Designing a minibinder for an ankyrin repeat protein

A methionine, with leucines and aromatic rings nearby, marks the site on this target, an ankyrin repeat domain-containing protein from Enterobacterales. All structures and gains or losses in binding here are computed, and none has been checked by experiment.

Target sequence: MKTLTDILKTKNTIEIEKFINENHVLEEDFYIDEVANIFHVVLLTKQYKSYEVARMLTKYFDINKQDKAGKTVLFYAVLMGNTEAVKFFISAGGDVSIKDNQGRKAADQITLLDLQNASSMSRVLLSAEK

Starting binder: SLMTAEEVRQKMRAINYFEREGPPSPRLFLLYLTDFIEALRELIENFDPSFEAEPGGFTLEELKEKLALVEEVAERTRKKVEEEEAAAQ

Computed backbone of the complex, before any changes:
Amino acid sequence: MKTLTDILKTKNTIEIEKFINENHVLEEDFYIDEVANIFHVVLLTKQYKSYEVARMLTKYFDINKQDKAGKTVLFYAVLMGNTEAVKFFISAGGDVSIKDNQGRKAADQITLLDLQNASSMSRVLLSAEK
Amino acid sequence: SLMTAEEVRQKMRAINYFEREGPPSPRLFLLYLTDFIEALRELIENFDPSFEAEPGGFTLEELKEKLALVEEVAERTRKKVEEEEAAAQ
């Protein structure tokens, strides 16, 4: 049986969108383990390298969806030091101001980065905080 | 293409964080770990001494140690996923 996670491995935008539409996949009907949205999969598995699949997914899923700890995909992208992913998620409507359940924002994770990544990440996040 | 040393560091940092604070979900974490294991194996199989010479680079032995650690984390995570799927039936 194919799941959305299985079809994502194909990295085929046309087939993935067809699966979503044919199976009437709704955001409230689909979570990975009840707490994580599809963008966490995109971030963690390199599926975002072309960004084409991830951009299409923004039509169907909320990029600002918080997991059970209140964290968005942006929080994890900053934690990983992945500045290119952060830029993409911001351009796709990611909200840098969302706080997790401990009152922390994605930008608060910069203290966990090395100096080179911290500088680049800080510029990207600061420019998005209007 | 092959992971860079920076990518290896980024992924290890995330694993350390998830082990300390808990991942968003065991199944998502397993997917991340499996992808990383395959990428590490490819990097090890195609290891070039120039990788070690880069600033912040890793020796082949360091990469093998990281692979073994990540494989242990993946095995624990796999068992947790199986337990949760069994309980959900």

Each design mutates the parent sequence, meaning the best binder so far, and replaces it only if predicted to bind better. Residues belong to the binder unless labelled as the target's.

Q: What follows from F18->I, Y32->I and D35->G? In helix 1, F18 rests against target Y76; in helix 2, Y32 meets target L44 and D35 grazes target L44, T45 and K46.

A: The design is expected to reduce affinity. No reliable binding pose emerges, perhaps because two aromatic contacts shrink while glycine loosens helix 2.

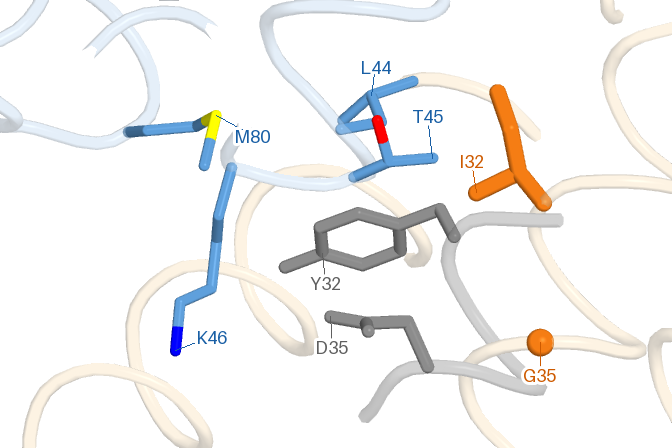
Y32->I and D35->G near target L44, T45 and K46, with old side chains gray, new ones orange and target residues blue. Dashes in these pictures mark polar contacts in a single prediction; the text follows the consensus of the predictions, so the two can differ.

Q: Y17 lies against target F75 and L79, and Y32 against target L44. What do Y17->F and Y32->N do?

A: A large loss of affinity is expected, with the binder's placement uncertain. Polar asparagine may suit the target's leucine poorly, though the missing Y17 hydroxyl could also matter.

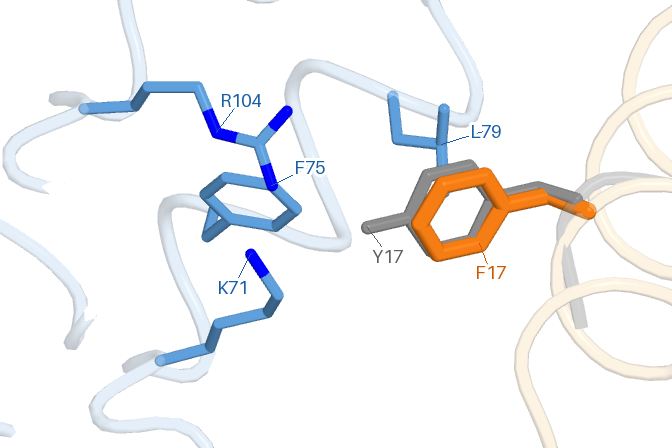
Y17->F overlaid on the parent's pose, near target F75 and L79.

Q: How do E6->A, R27->K and L28->P fare? E6 brushes target N117, R27 forms a salt bridge with target D33, and L28 contacts target L44.

A: They are expected to reduce affinity sharply. The complex cannot be modelled confidently, plausibly because proline distorts helix 2.

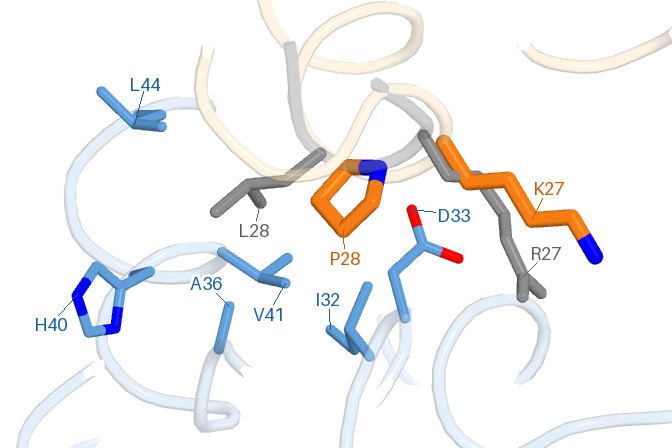
L28->P and R27->K overlaid on the parent's pose, near target D33 and L44.

Q: Y17->W, F18->V and Y32->F replace the rings touching target F75 and L79, Y76, and L44, respectively. What happens?

A: Affinity is expected to fall, and no dependable pose results. Tryptophan may be too bulky here, or valine too short to reach target Y76.

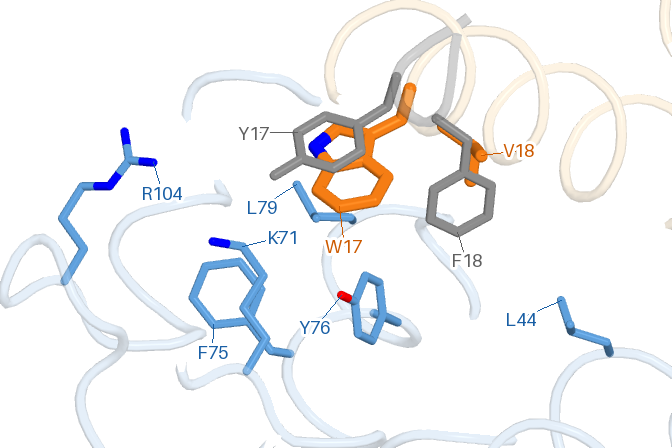
Y17->W and F18->V beside target F75, Y76 and L79.

Q: What about F18->N, D35->G and A39->S? F18 contacts target Y76, while D35 and A39 only skim the area around target K46.

A: Predicted affinity drops steeply, leaving the contacts unclear. Losing a hydrophobic ring probably hurts, and all three new residues are relatively poor helix formers.

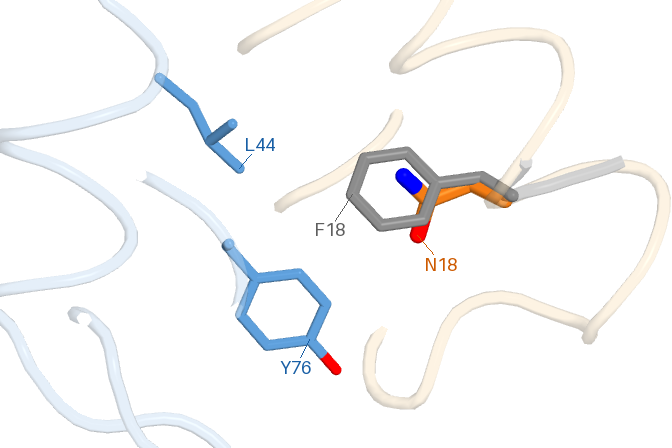
F18->N overlaid on the parent's pose, near target L44 and Y76.

Q: L28 leans on target L44, and D35 lightly touches target L44 through K46. What comes of L28->T with D35->Q?

A: The pair is expected to reduce affinity. The pose is uncertain, but shorter, more polar threonine likely covers the target's leucine less well.

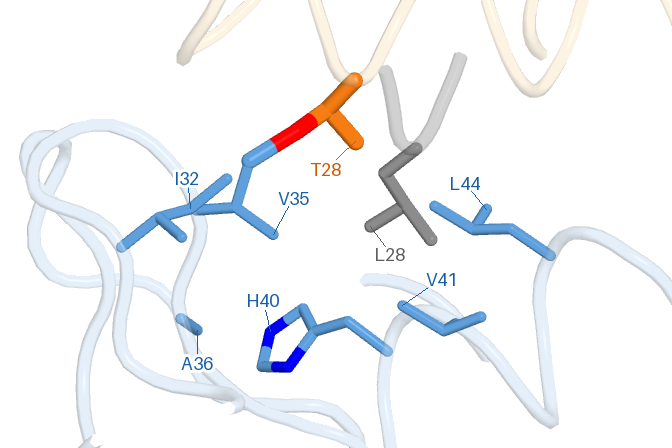
L28->T beside target H40, V41 and L44.

Q: What do E7->K, Y17->V and F18->I bring? E7 grazes target K49, while the two rings cover target F75, L79 and Y76.

A: Weaker binding is predicted, without a trustworthy pose. The branched side chains may lack the rings' reach, and lysine could repel target K49.

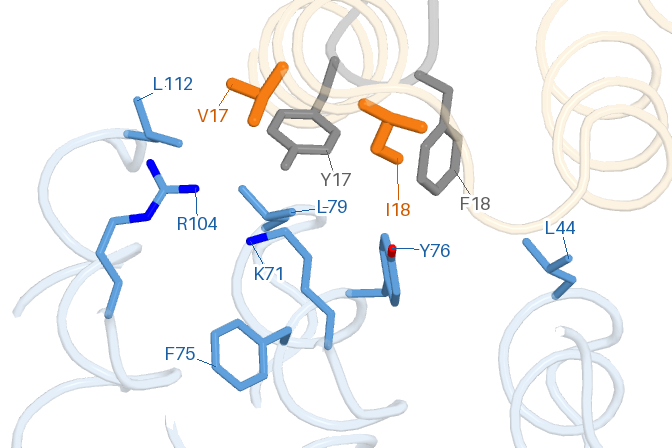
Y17->V and F18->I facing target F75, Y76 and L79.

Q: K11 in helix 1 skims target L44 and K46, and F51 in helix 3 makes no lasting contact. How do K11->Y and F51->V fare?

A: They are expected to enhance affinity, and both enter the parent sequence. Y11 settles against target K46, A14 gains contact with target M80, and R27 with target I32. Tyrosine plausibly adds surface while removing repulsion between lysines, though V51 may contribute.

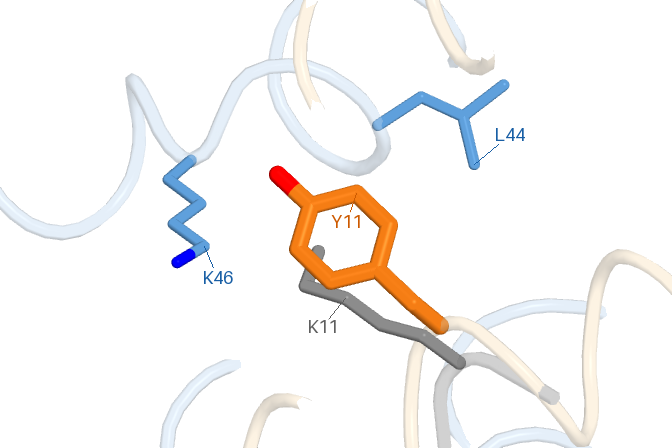
K11->Y beside target L44 and K46.

Q: What follows from Q10->T and P24->Y? Q10 touches target M80 and hydrogen-bonds to target N82; the loop residue P24 rests on target Y76.

A: Affinity is expected to decline. T10 keeps only target M80, Y24 meets target A69 instead, and E7 loses salt bridges to target K46 and K49. New hydrogen bonds to target K46 apparently do not compensate.

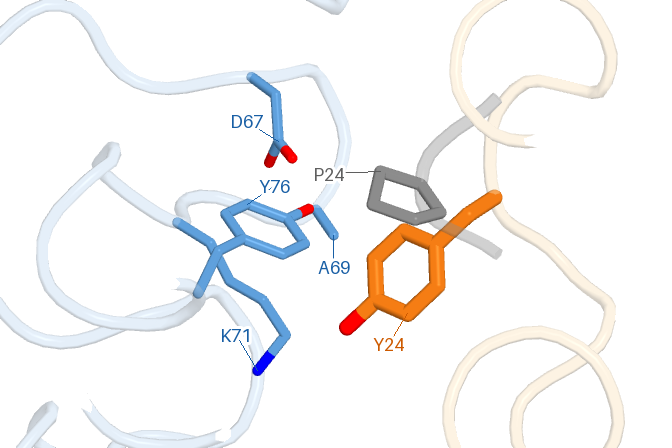
P24->Y near target A69 and Y76, with the parent overlaid on the new pose.

Q: What do E6->G, Q10->S and S25->P do? E6 grazes target G81 and N117, Q10 engages target M80 and N82, and S25 hydrogen-bonds to target D33.

A: Much weaker binding is expected, and no convincing pose appears. Serine probably lacks glutamine's reach, proline has no hydrogen-bond donor, and glycine may fray helix 1.

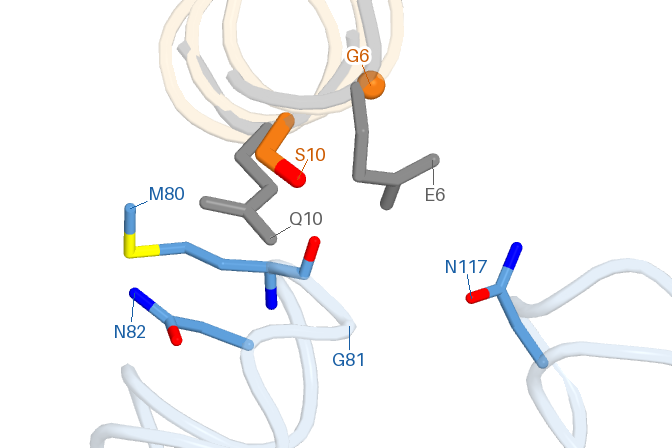
Q10->S and E6->G overlaid on the parent's pose, near target M80, N82 and N117.

Q: E6->D and R13->K both preserve charge. E6 is peripheral, while R13 touches target L113, hydrogen-bonds to the target M80 backbone and pairs with target D114. What happens?

A: The design is expected to reduce affinity greatly. D6 hydrogen-bonds to target Q116, but K13 merely touches target D114. Lysine seemingly cannot reproduce the several interactions of arginine's broad guanidinium group.

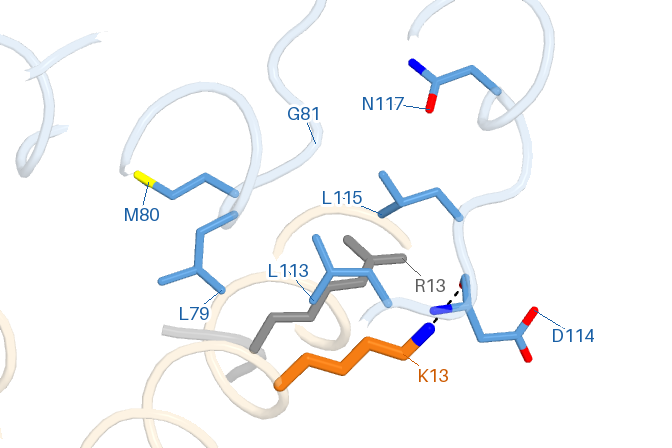
R13->K beside target M80, L113 and D114.

Q: A39->Q, A53->L and L69->M alter helices 2, 3 and 4 at positions without steady target contact. What is the effect?

A: A large gain in affinity is expected, and all three join the parent sequence. Q39 hydrogen-bonds to target K46, Y11 to the target L44 backbone and E6 to target N117, although E7 loses its salt bridges. Glutamine's reach may explain the gain; L53 and M69 stay off the interface but could adjust the fold.

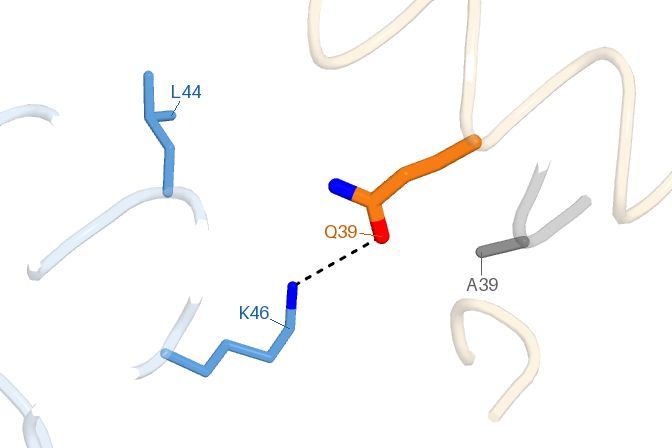
A39->Q beside target L44 and K46.

Q: Y11 touches target L44 and bonds to its backbone, while A14 sits against target M80. How do Y11->R and A14->L fare?

A: They are expected to reduce affinity. L14 reaches target Y76 as well as M80, but R11 makes only glancing contact, and Y17 and Y32 lose target F75 and H40, respectively. Positive charge near target K46, or crowding by leucine, may be responsible.

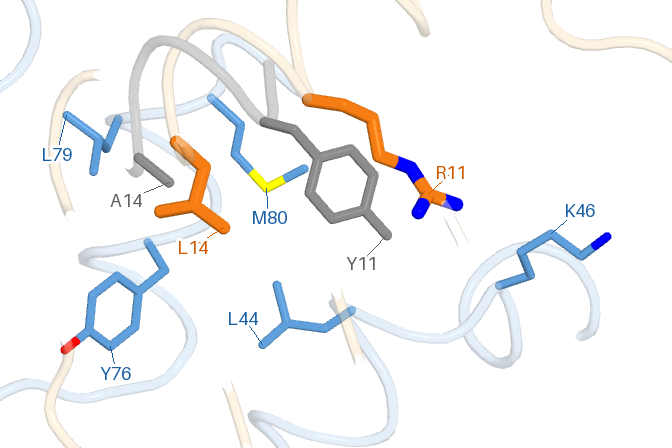
A14->L and Y11->R near target L44, K46, Y76 and M80.

Q: What comes of Q10->H, F18->V and R20->V? Q10 lies along target M80 through N82, F18 meets target Y76, and R20 brushes target L112.

A: Predicted affinity falls sharply, with no reliable placement. Histidine may fit poorly where flexible glutamine lies, and two valines could weaken helix 1.

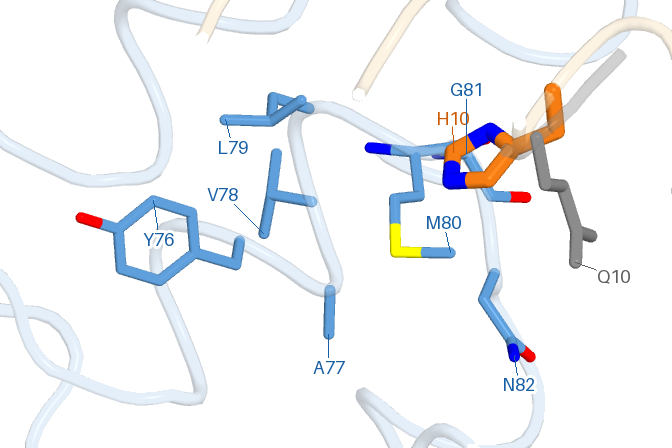
Q10->H overlaid on the parent's pose, near target M80, G81 and N82.

Q: F18, L28 and Y32 together cover target H40, L44 and Y76. What do F18->N, L28->S and Y32->Q do?

A: The design is expected to reduce affinity substantially. The binder adopts a different pose, where N18 and S28 lack steady contacts and Q32 only grazes target L44. These polar replacements appear ill suited to a largely hydrophobic patch.

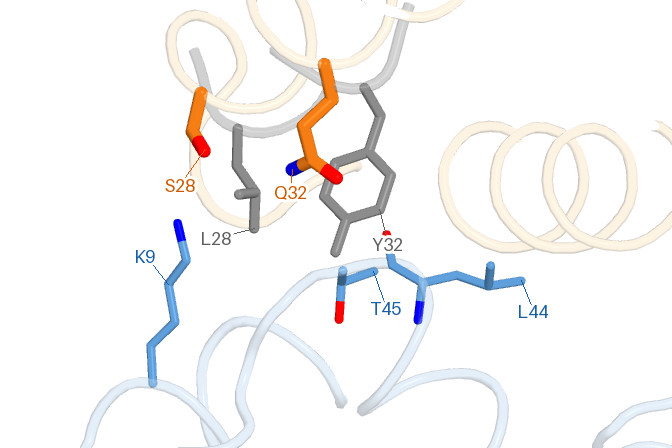
Y32->Q and L28->S near target L44 and T45, with the parent overlaid on the new pose.

Q: What about Y11->L, Y17->A and Y32->V? Y11 engages target L44, Y17 spans target K71, F75, L79 and L112, and Y32 meets target H40 and L44.

A: Far lower affinity is expected. The pose shifts: L11 and V32 touch target L44 without hydrogen bonds, and A17 retains only target L79. Lost coverage at position 17 and the lost Y11 bond are likely contributors.

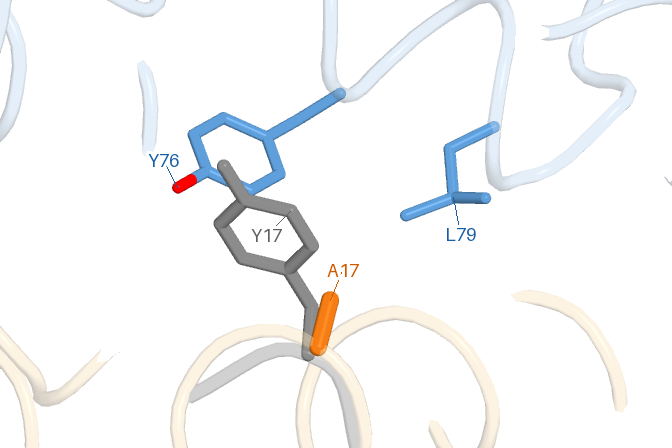
Y17->A near target Y76 and L79, with the parent overlaid on the new pose.

Q: How do P26->Y, Y32->A and E72->A fare? Y32 hydrogen-bonds to target H40 and touches target L44; P26 in helix 2 and E72 in helix 4 lack steady contacts.

A: They are expected to enhance affinity and pass into the parent sequence. A32 still touches target L44, while Y26 and A72 stay off the interface. In a shifted pose, target K46 gains contact with M3, a salt bridge with E7 and a backbone hydrogen bond with Y11. Alanine may allow this reseating, but its effect is not isolated.

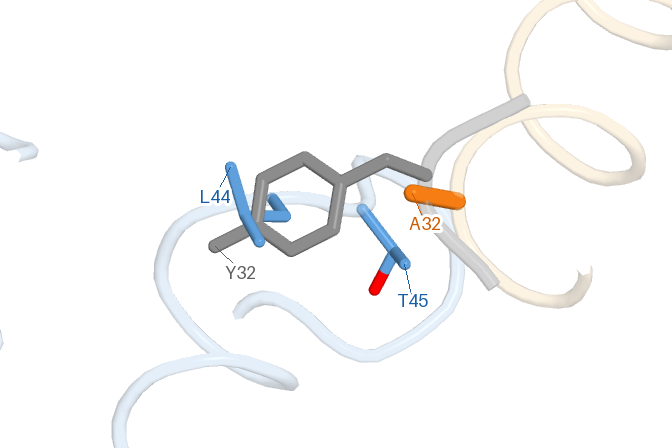
Y32->A near target L44 and T45, with the parent overlaid on the new pose.

Q: R13 bonds to the target M80 backbone and touches target L115, and A32 meets target L44. What follows from R13->E and A32->N?

A: A steep loss of affinity is expected, and the pose becomes uncertain. Glutamate cannot donate arginine's hydrogen bond and may repel target D114, while asparagine puts a polar group beside the target's leucine.

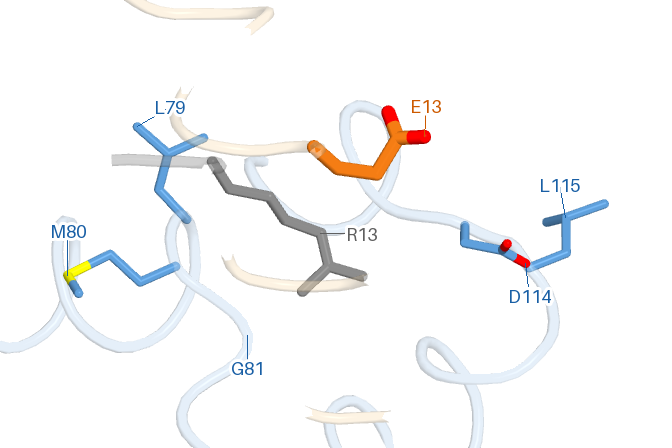
R13->E beside target M80, D114 and L115.

Q: What do Q10->D, Y11->N and D35->Q do? Q10 contacts target M80 and N82, Y11 spans target L44 through K46 and M80, and D35 hydrogen-bonds to target K46 and Q47.

A: They are expected to reduce affinity greatly, with no dependable pose. The shorter residues probably give up coverage of target M80, and glutamine may fit the target's loop less well than aspartate.

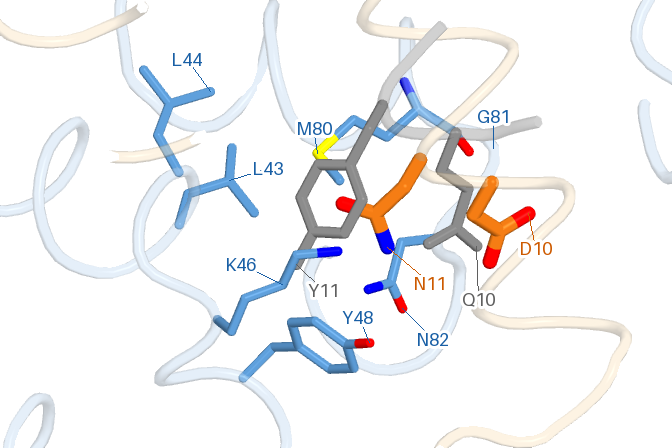
Y11->N and Q10->D near target L44, K46, M80 and N82.

The best design overall carries K11->Y, P26->Y, Y32->A, A39->Q, F51->V, A53->L, L69->M and E72->A, and is predicted to bind far better than the start.

Final binder: SLMTAEEVRQYMRAINYFEREGPPSYRLFLLALTDFIEQLRELIENFDPSVELEPGGFTLEELKEKLAMVEAVAERTRKKVEEEEAAAQ

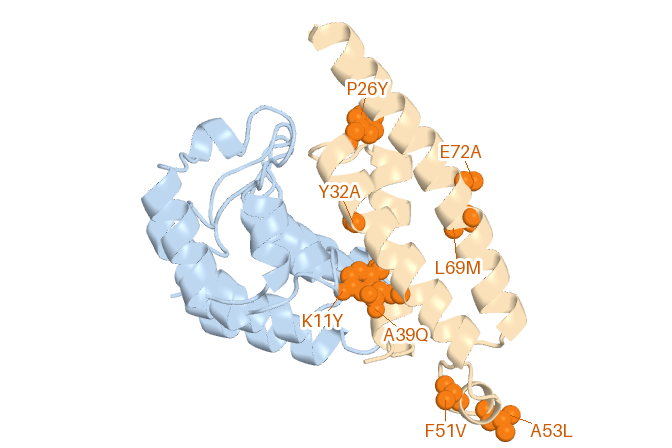
The final complex, with the target pale blue, the binder pale orange and side chains that differ from the start as orange spheres.

The predictions favor a binder that surrounds target M80 with glutamine at 10, tyrosine at 11, arginine at 13 and a small alanine at 14. Aromatic Y17 and F18 cover target F75, Y76 and L79 between them, while nonpolar L28, L31 and A32 cover the patch around target V41 and L44. Position 32 need not be aromatic. The target loop around K46 suits acidic and hydrogen-bonding partners, supplied by E7, Y11, D35 and Q39.

The predictions disfavor designs that shrink the rings at 11, 17 or 18, replace Q10 or R13, put small polar residues against target L44 or Y76, or introduce glycine or proline into the contacting helices. Because every design combines mutations, these preferences for individual positions remain inferences.